Interviewer: The target is the daunorubicin/doxorubicin resistance ATP-binding protein DrrA: MSPINKKNDTALALRSVTKSYDGQPVLSDLSLEFSAGTFYCLMAPSGNGKTTMFRLILGLEKPDSGVILFGTSAGDTGNNDIKASSGTVSKSDPCRIRGMRPLISAVFQENRLLEGYTAIENLRFALGKRYSSEALTAYLLRLLPEDALNKPVCEFSGGMKRRVAILRAILAPTDIILMDEPFTGLDADTRHLTIDLVKELCAGKLLIIATHAEDDAELLGAKIIHL

The starting design is an 89-residue minibinder: DMEKVLKKNGMSLEEFLEMLKKSVKEKDSSAIKEFFSKLSKEDKKEFIAGFRKFLIGGQPPGYSEEFENEMYGKAAEILAKVVKEYDEQ

In silico complex, binder last:
Amino acid sequence: MSPINKKNDTALALRSVTKSYDGQPVLSDLSLEFSAGTFYCLMAPSGNGKTTMFRLILGLEKPDSGVILFGTSAGDTGNNDIKASSGTVSKSDPCRIRGMRPLISAVFQENRLLEGYTAIENLRFALGKRYSSEALTAYLLRLLPEDALNKPVCEFSGGMKRRVAILRAILAPTDIILMDEPFTGLDADTRHLTIDLVKELCAGKLLIIATHAEDDAELLGAKIIHL
Amino acid sequence: DMEKVLKKNGMSLEEFLEMLKKSVKEKDSSAIKEFFSKLSKEDKKEFIAGFRKFLIGGQPPGYSEEFENEMYGKAAEILAKVVKEYDEQ
């Protein structure tokens, strides 16, 4: 039997999305589709476009116009009455969300760590009882030296904090993961180790990475989208 | 999740944000602990799930830039301490 519906492969779509700040457009009539279980790298000149797009996808801001679609609704051009997770969208509202917004994990440029707590405590707070302490420790030791595990993360370098934030996002029980320049500032060996772990733990998930580095896309085996 | 629990228990999101700001300024989590202690077991679980959703980079309650800004930093650490006490049972 042939594939029944290729639209079911789309996990997330932006349709004609526009966003401006103080009259300065950041996103203009942007349409993109992202397939389930696929790695993507978004490349653009430095600026607000990539971060703005992630904030819109997460629901931290609304687009000025256009729609953001999740799940089977993302591949469907049919009826547009949508059950949004926490927001209501009508056909007269240009900021429509189609489908229920799923749980999404993210890595921001501001790592958003609990600075007074250890790396293990940070993971525990975010993940609950999903992993044993032994498992969390084993993951952390792949990315951090052992002596870091006894310190609060406020004592970490920016690169060490970033690795904790990455690990938090990829261990979360989500099928969509967004990362804003996650590998910037890591030395070559650390970057390769981190990318290897990301590939391992994100296999089968939609991963969208904003990056300036084509090498990151190559190492991840990611599809490149130029904005 | 968190906003729904707050509303069910007689607290607006705005009132909760003011409680958080005061707790950070005074370095005193007593009001937060008292509020949390009054929640049913089901409401505590839903509140904690909402907090974890925020920590993994998920969605804040509603479209609230103020909530996002206040929850990042010391306010989140106060909440994490309260949640830790429940999770350690």

How does it sit?

Designer: Every structure and binding outcome here is a computed prediction, not a measurement. On binder helix 4, Leu55 rests against the target's Phe125 and Ala126, while Ile56 nestles among target Leu103, Ser105, Ala126 and Ala172. The following loop lies along target Leu60. From helix 5, Tyr72 meets target Arg112, Glu77 hydrogen-bonds to the target backbone at Glu115 and Gly116, Ala80 touches target Phe125, and Lys84 pairs with target Glu121.

Interviewer: What happens with R52Q, F54V, G73V and A76L?

Designer: Predicted binding is improved, and this variant becomes the parent, the design that new substitutions build on. Gln52 keeps contact with target Ala126 but loses arginine's hydrogen bond to the target's Phe125 backbone. Val73 reaches target Glu115, Leu76 only grazes the target, and position 54 has no lasting contact. The pose shifts, bringing Ala80 against target Leu114 and Tyr117. Closer seating of helix 5 may help, but no single substitution can take the credit.

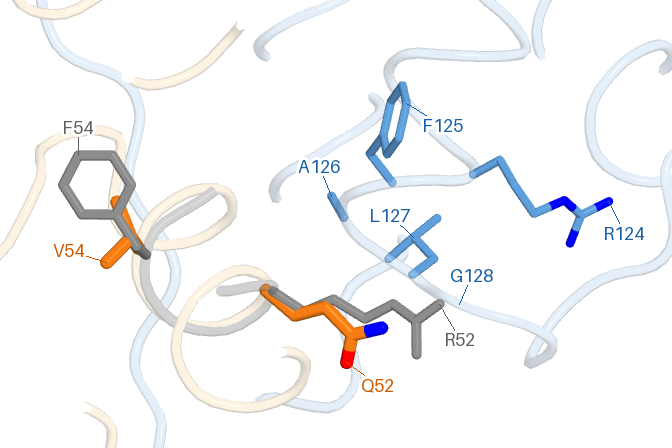
R52Q and F54V near target Phe125 and Ala126, with old side chains gray, new ones orange and target residues blue. Throughout, dashed lines are the polar contacts of just the one model drawn; the text counts only contacts that most of the models share.

Interviewer: And G57S, Y72S, V73G and A80V?

Designer: That variant scores far below the parent. Ser72 only brushes target Arg112, where tyrosine packed, and Gly73 gives up target Glu115. Ser57 and Val80 keep the same neighbours, so they may add bulk where room is short.

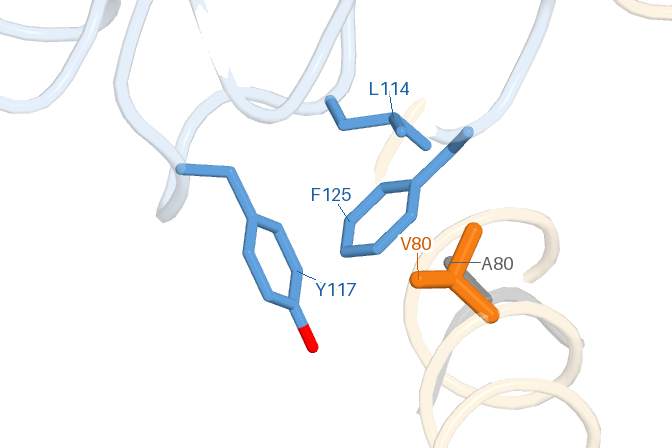
A80V beside target Leu114, Tyr117 and Phe125.

Interviewer: What about I56T, G57E, P61E and A80Q?

Designer: It is predicted to bind far worse, and no reliable pose emerges. In the parent, Ile56 and Ala80 face largely nonpolar patches, which polar replacements probably suit poorly.

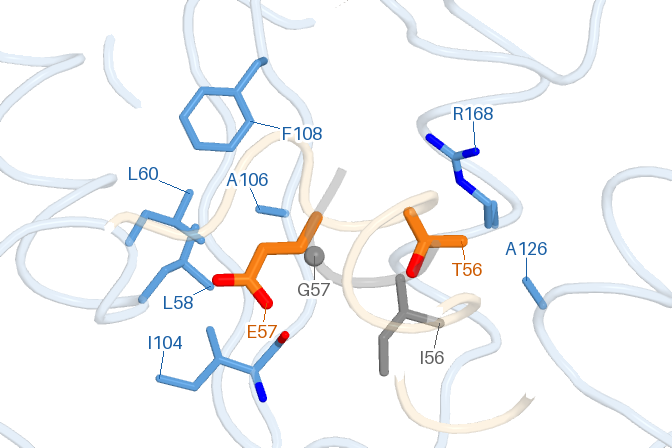
I56T and G57E laid onto the parent's pose, near target Ile104, Ala106 and Phe108.

Interviewer: How do N69S and Y72S fare?

Designer: Predicted binding is essentially unchanged, and the parent stays. On helix 5, Asn69 touches target Glu110 and hydrogen-bonds to target Arg112, against which Tyr72 also lies. Neither serine holds a contact, so those interactions appear dispensable here.

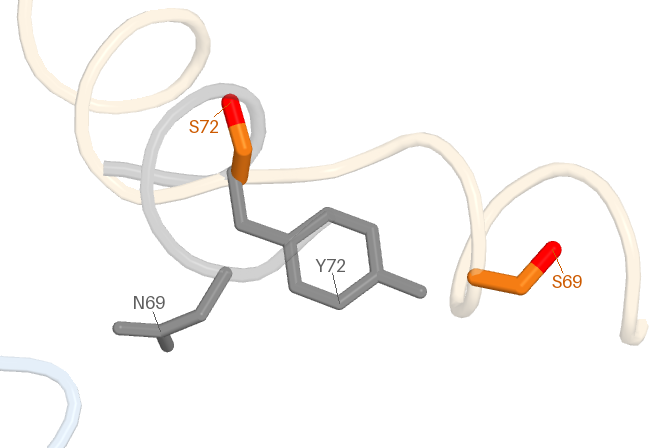
N69S and Y72S, with the parent laid onto the variant's pose.

Interviewer: What do K53Y and E77H do?

Designer: The pair comes out behind in the prediction. Tyr53 touches target Leu103 as lysine does. His77 keeps the hydrogen bond to the target's Glu115 backbone but loses the one to Gly116, perhaps because a carboxylate bridges neighbouring backbone amides better. Binder Ile56 also slips off target Leu103 and Ala126.

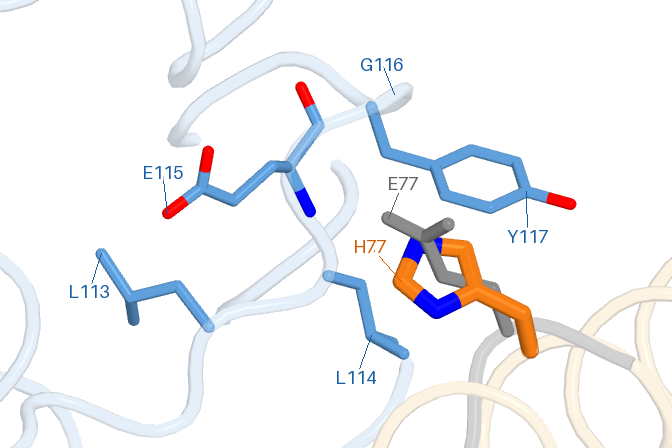
E77H beside the target loop from Leu113 to Tyr117.

Interviewer: And L55G, I56P, E77Y and K84R?

Designer: Predicted binding is greatly reduced, with no dependable placement of the binder. The parent's backbone hydrogen-bonds to target Arg168 through Leu55, and to target Ala106 through Ile56. Glycine removes a hydrophobic side chain, and proline lacks an amide hydrogen and disrupts helices, so they plausibly dismantle that anchor. The other substitutions may contribute.

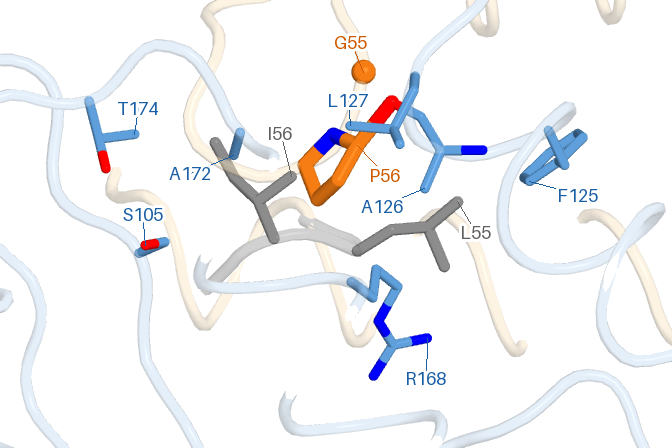
I56P and L55G near target Ser105, Ala126 and Arg168.

Interviewer: What about Y72E with A80V?

Designer: This scores far below the parent. Glu72 scarcely reaches target Arg112, despite their opposite charges. Val80 keeps alanine's neighbours, but binder Leu55 loses target Leu114. Since an earlier variant tolerates losing Tyr72, I suspect the branched valine wedges the surfaces apart, though the glutamate could matter too.

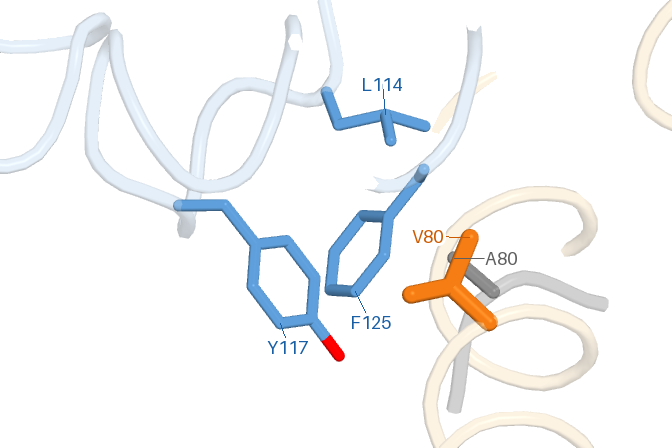
A80V with target Leu114, Tyr117 and Phe125.

Interviewer: How about Q59P and N69E?

Designer: This variant is predicted to bind better and becomes the new parent. In the loop, Pro59 keeps target Leu60 while shedding glutamine's contacts with target Arg55, Phe108 and Arg112. Glu69 turns a hydrogen bond with target Arg112 into a salt bridge, although it sits near the target's negative Glu110. The charge pair or a stiffer loop could explain the gain; the two aren't separated.

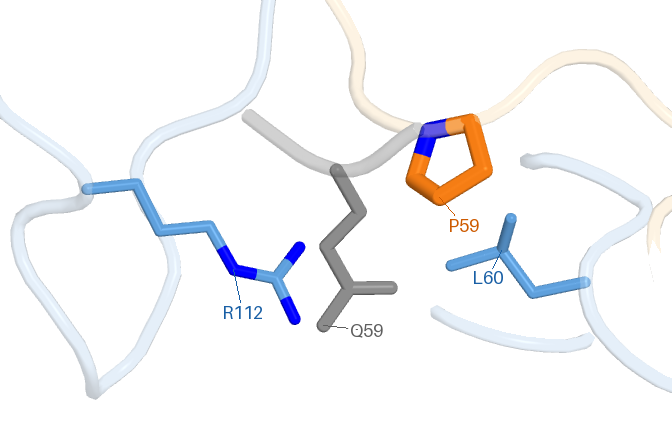
Q59P near target Leu60 and Arg112, with the earlier binder laid onto the new pose.

Interviewer: What comes of D1G and S64E?

Designer: They score about level with the parent and aren't kept. Position 1 has no lasting target contact either way. Glu64, unlike serine, forms salt bridges with target Arg55 and Arg112. Such pairs may barely repay the cost of shedding water.

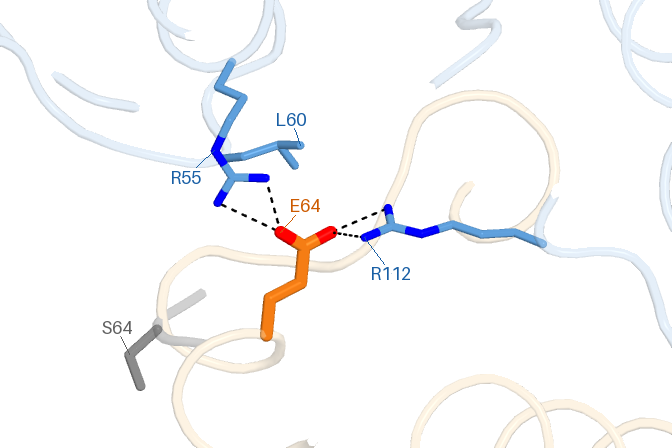
S64E near target Arg55, Leu60 and Arg112, with the parent laid onto the variant's pose.

Interviewer: And Q52R with V73G?

Designer: Predicted binding is reduced. Both restore starting residues. Arg52 regains its hydrogen bond to the target's Phe125 backbone and its contact with target Gly128, while Gly73 loses valine's light touch on target Arg112, Leu113 and Glu115. The contacts don't readily explain the drop, though glycine may loosen helix 5.

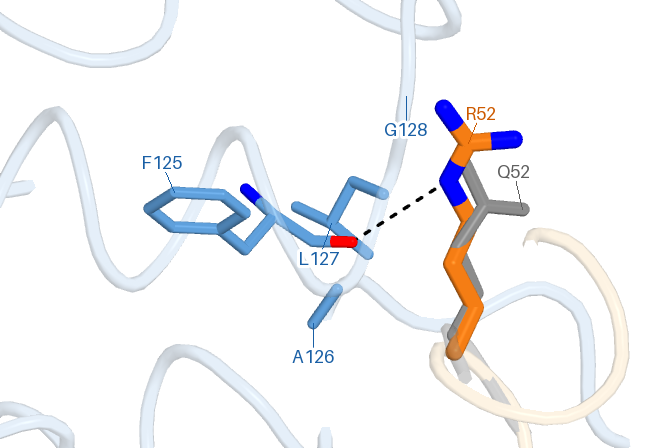
Q52R beside target Phe125, Ala126 and Gly128.

Interviewer: What about L55A, G62E, E77Q and K84Y?

Designer: The variant comes out far behind in the prediction. Ala55 loses target Leu114 and Arg168. Glu62 loses glycine's backbone hydrogen bond with target Gly59, and Gln77 no longer bonds to the target backbone at Glu115 and Gly116. Tyr84 trades the salt bridge with target Glu121 for a hydrogen bond. These losses probably add up.

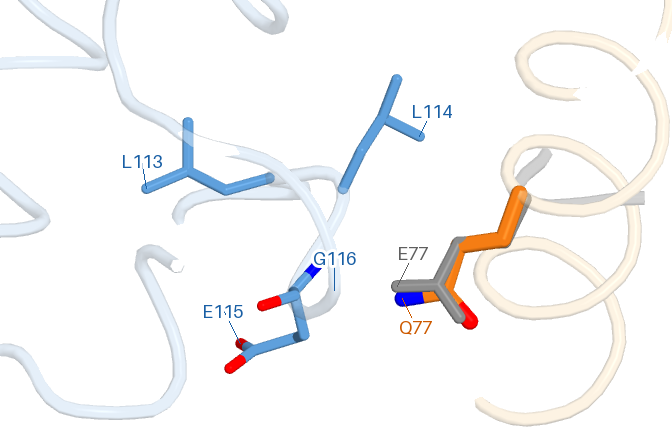
E77Q beside target Leu114, Glu115 and Gly116.

Interviewer: How do L55V, G57E, Y72E and E77L do?

Designer: Together they are predicted to bind far worse. Glu57 gains a salt bridge with target Arg101, but Val55 loses target Leu114 and Phe125, and the Leu77 side chain cannot hydrogen-bond. Binder positions 69 and 72 both let go of target Arg112. The new charge pair apparently cannot compensate.

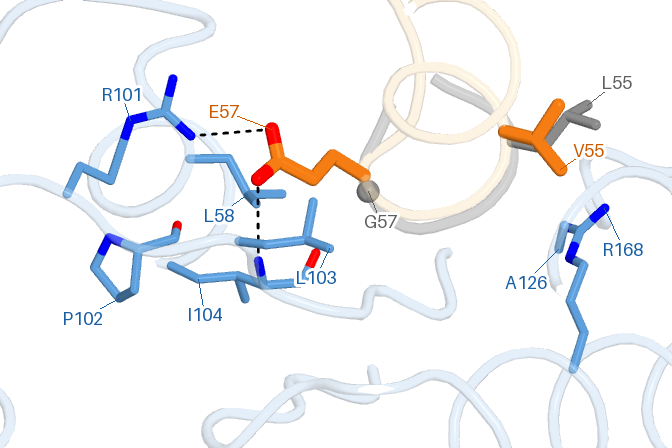
G57E and L55V near target Arg101, Ile104 and Ala126.

Interviewer: And Q52D, P59E, E69V and L76Q?

Designer: Predicted binding falls sharply, and the pose is too uncertain to read. Valine cannot reproduce Glu69's salt bridge with target Arg112, and the new acids replace residues lying against the target's nonpolar Ala126 and Leu60. Any of that might hurt.

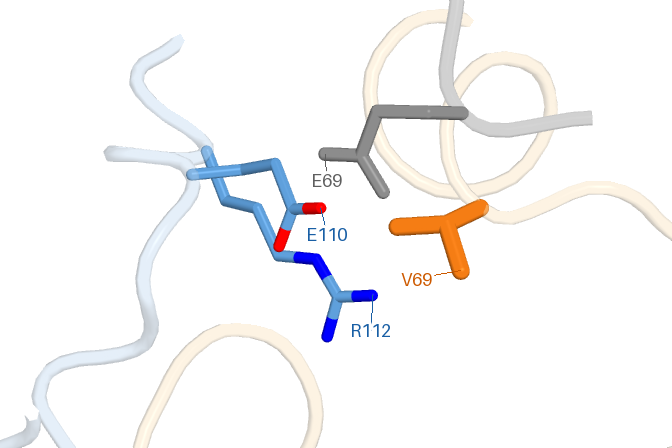
E69V laid onto the parent's pose, near target Glu110 and Arg112.

Interviewer: What happens with L76Y and A80R?

Designer: The variant scores far below the parent and finds no convincing pose. In the parent, Leu76 skims target Leu114 and Ala80 fits against target Leu114, Tyr117 and Phe125. Larger residues, one of them charged, probably keep helix 5 from settling there.

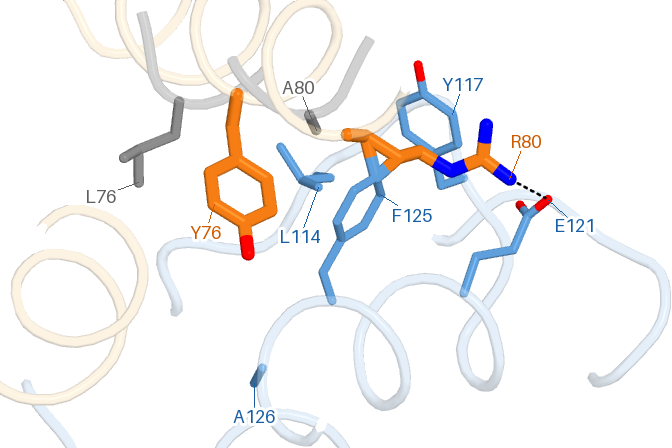
A80R and L76Y near target Leu114, Tyr117 and Phe125.

Interviewer: What about Y72F, A80F, K81A and V83I?

Designer: Predicted binding is much reduced. Phe72 retains target Arg112, Phe80 keeps alanine's partners, and Ile83 gains packing against target Phe125. However, position 81 loses its backbone hydrogen bond to target Tyr117, and binder Leu55, Ile56 and Lys84 lose target Leu114, Leu103 and Phe125, respectively. Even nonpolar bulk at position 80 may displace the surrounding contacts.

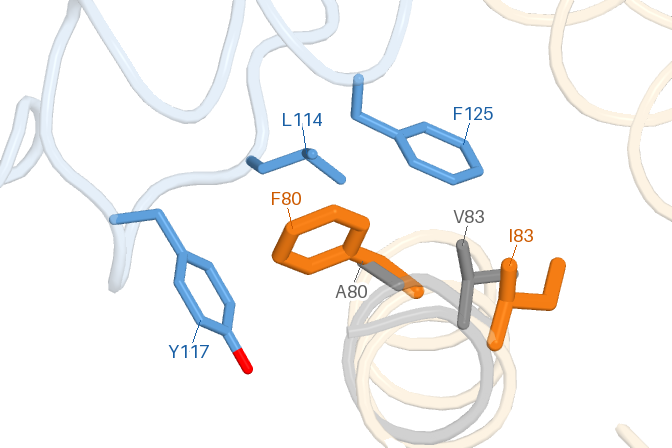
A80F and V83I beside target Leu114, Tyr117 and Phe125.

Interviewer: And E69S with A80V?

Designer: That pair lands far behind in the prediction. Ser69 loses the salt bridge to target Arg112, although binder Glu68 picks up bridges to target Arg55 and Arg112. Val80 keeps the same partners, while binder Ile56 loses target Ala126. Crowding at position 80 again seems plausible, but the lost glutamate may share the blame.

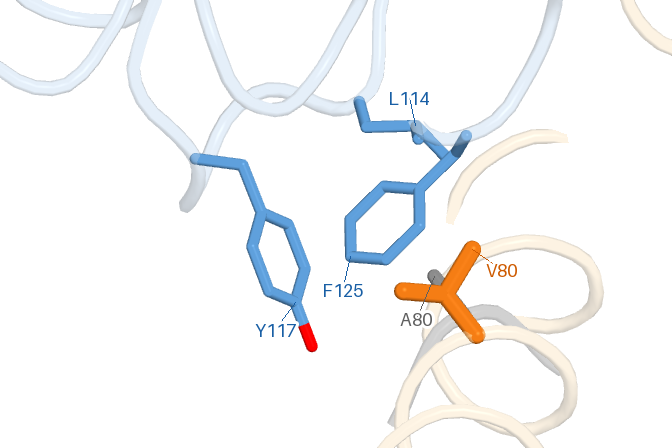
A80V against target Leu114, Tyr117 and Phe125.

Interviewer: How do K53H and G62E fare?

Designer: The variant is predicted to bind worse. His53 still touches target Leu103, but Glu62 loses the backbone hydrogen bond with target Gly59, and binder Ile56 loses target Ala126. Glycine may allow a loop shape that glutamate resists.

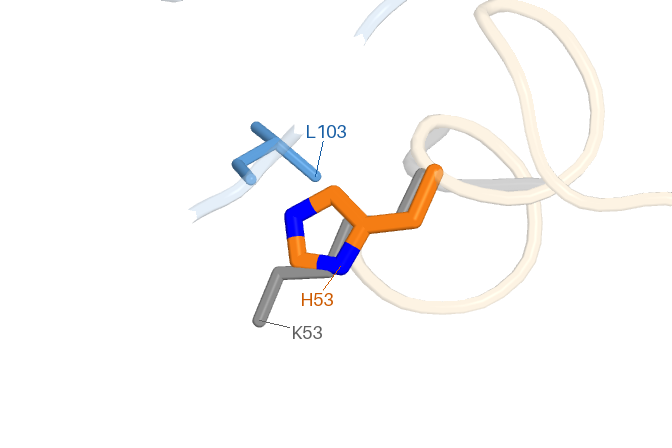
K53H beside target Leu103.

Interviewer: Which design is best overall?

Designer: The one carrying R52Q, F54V, Q59P, N69E, G73V and A76L. It is predicted to bind far better than the start, with a confidently modelled interface. Its sequence is: DMEKVLKKNGMSLEEFLEMLKKSVKEKDSSAIKEFFSKLSKEDKKEFIAGFQKVLIGGPPPGYSEEFEEEMYVKALEILAKVVKEYDEQ

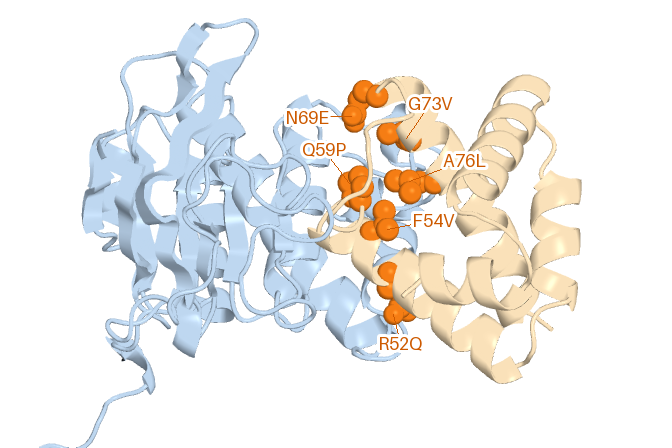
The whole final complex, with the target pale blue, the binder pale orange and side chains that differ from the start as orange spheres.

Interviewer: So what does this target want from a binder?

Designer: The predictions favor hydrophobic Leu55 and Ile56 on helix 4, packed around target Ala126 with their backbones bonded to target Arg168 and Ala106. On helix 5 they favor Glu77 against the target's Glu115 and Gly116 backbone, a small Ala80 against target Leu114, Tyr117 and Phe125, and a positive Lys84 opposite target Glu121. Pro59 and Gly62 in the loop, Glu69 facing target Arg112, and Val73 belong to the preferred combination.

Because the substitutions come in groups, each preference is an inference. Still, every variant that enlarges binder Ala80 or Gly57, or replaces Leu55 or Ile56, scores far below its parent, and those replacing Lys53, Gly62 or Glu77 also fall behind. The predictions favor avoiding those changes, and preserving close packing and backbone hydrogen bonds over simply adding salt bridges.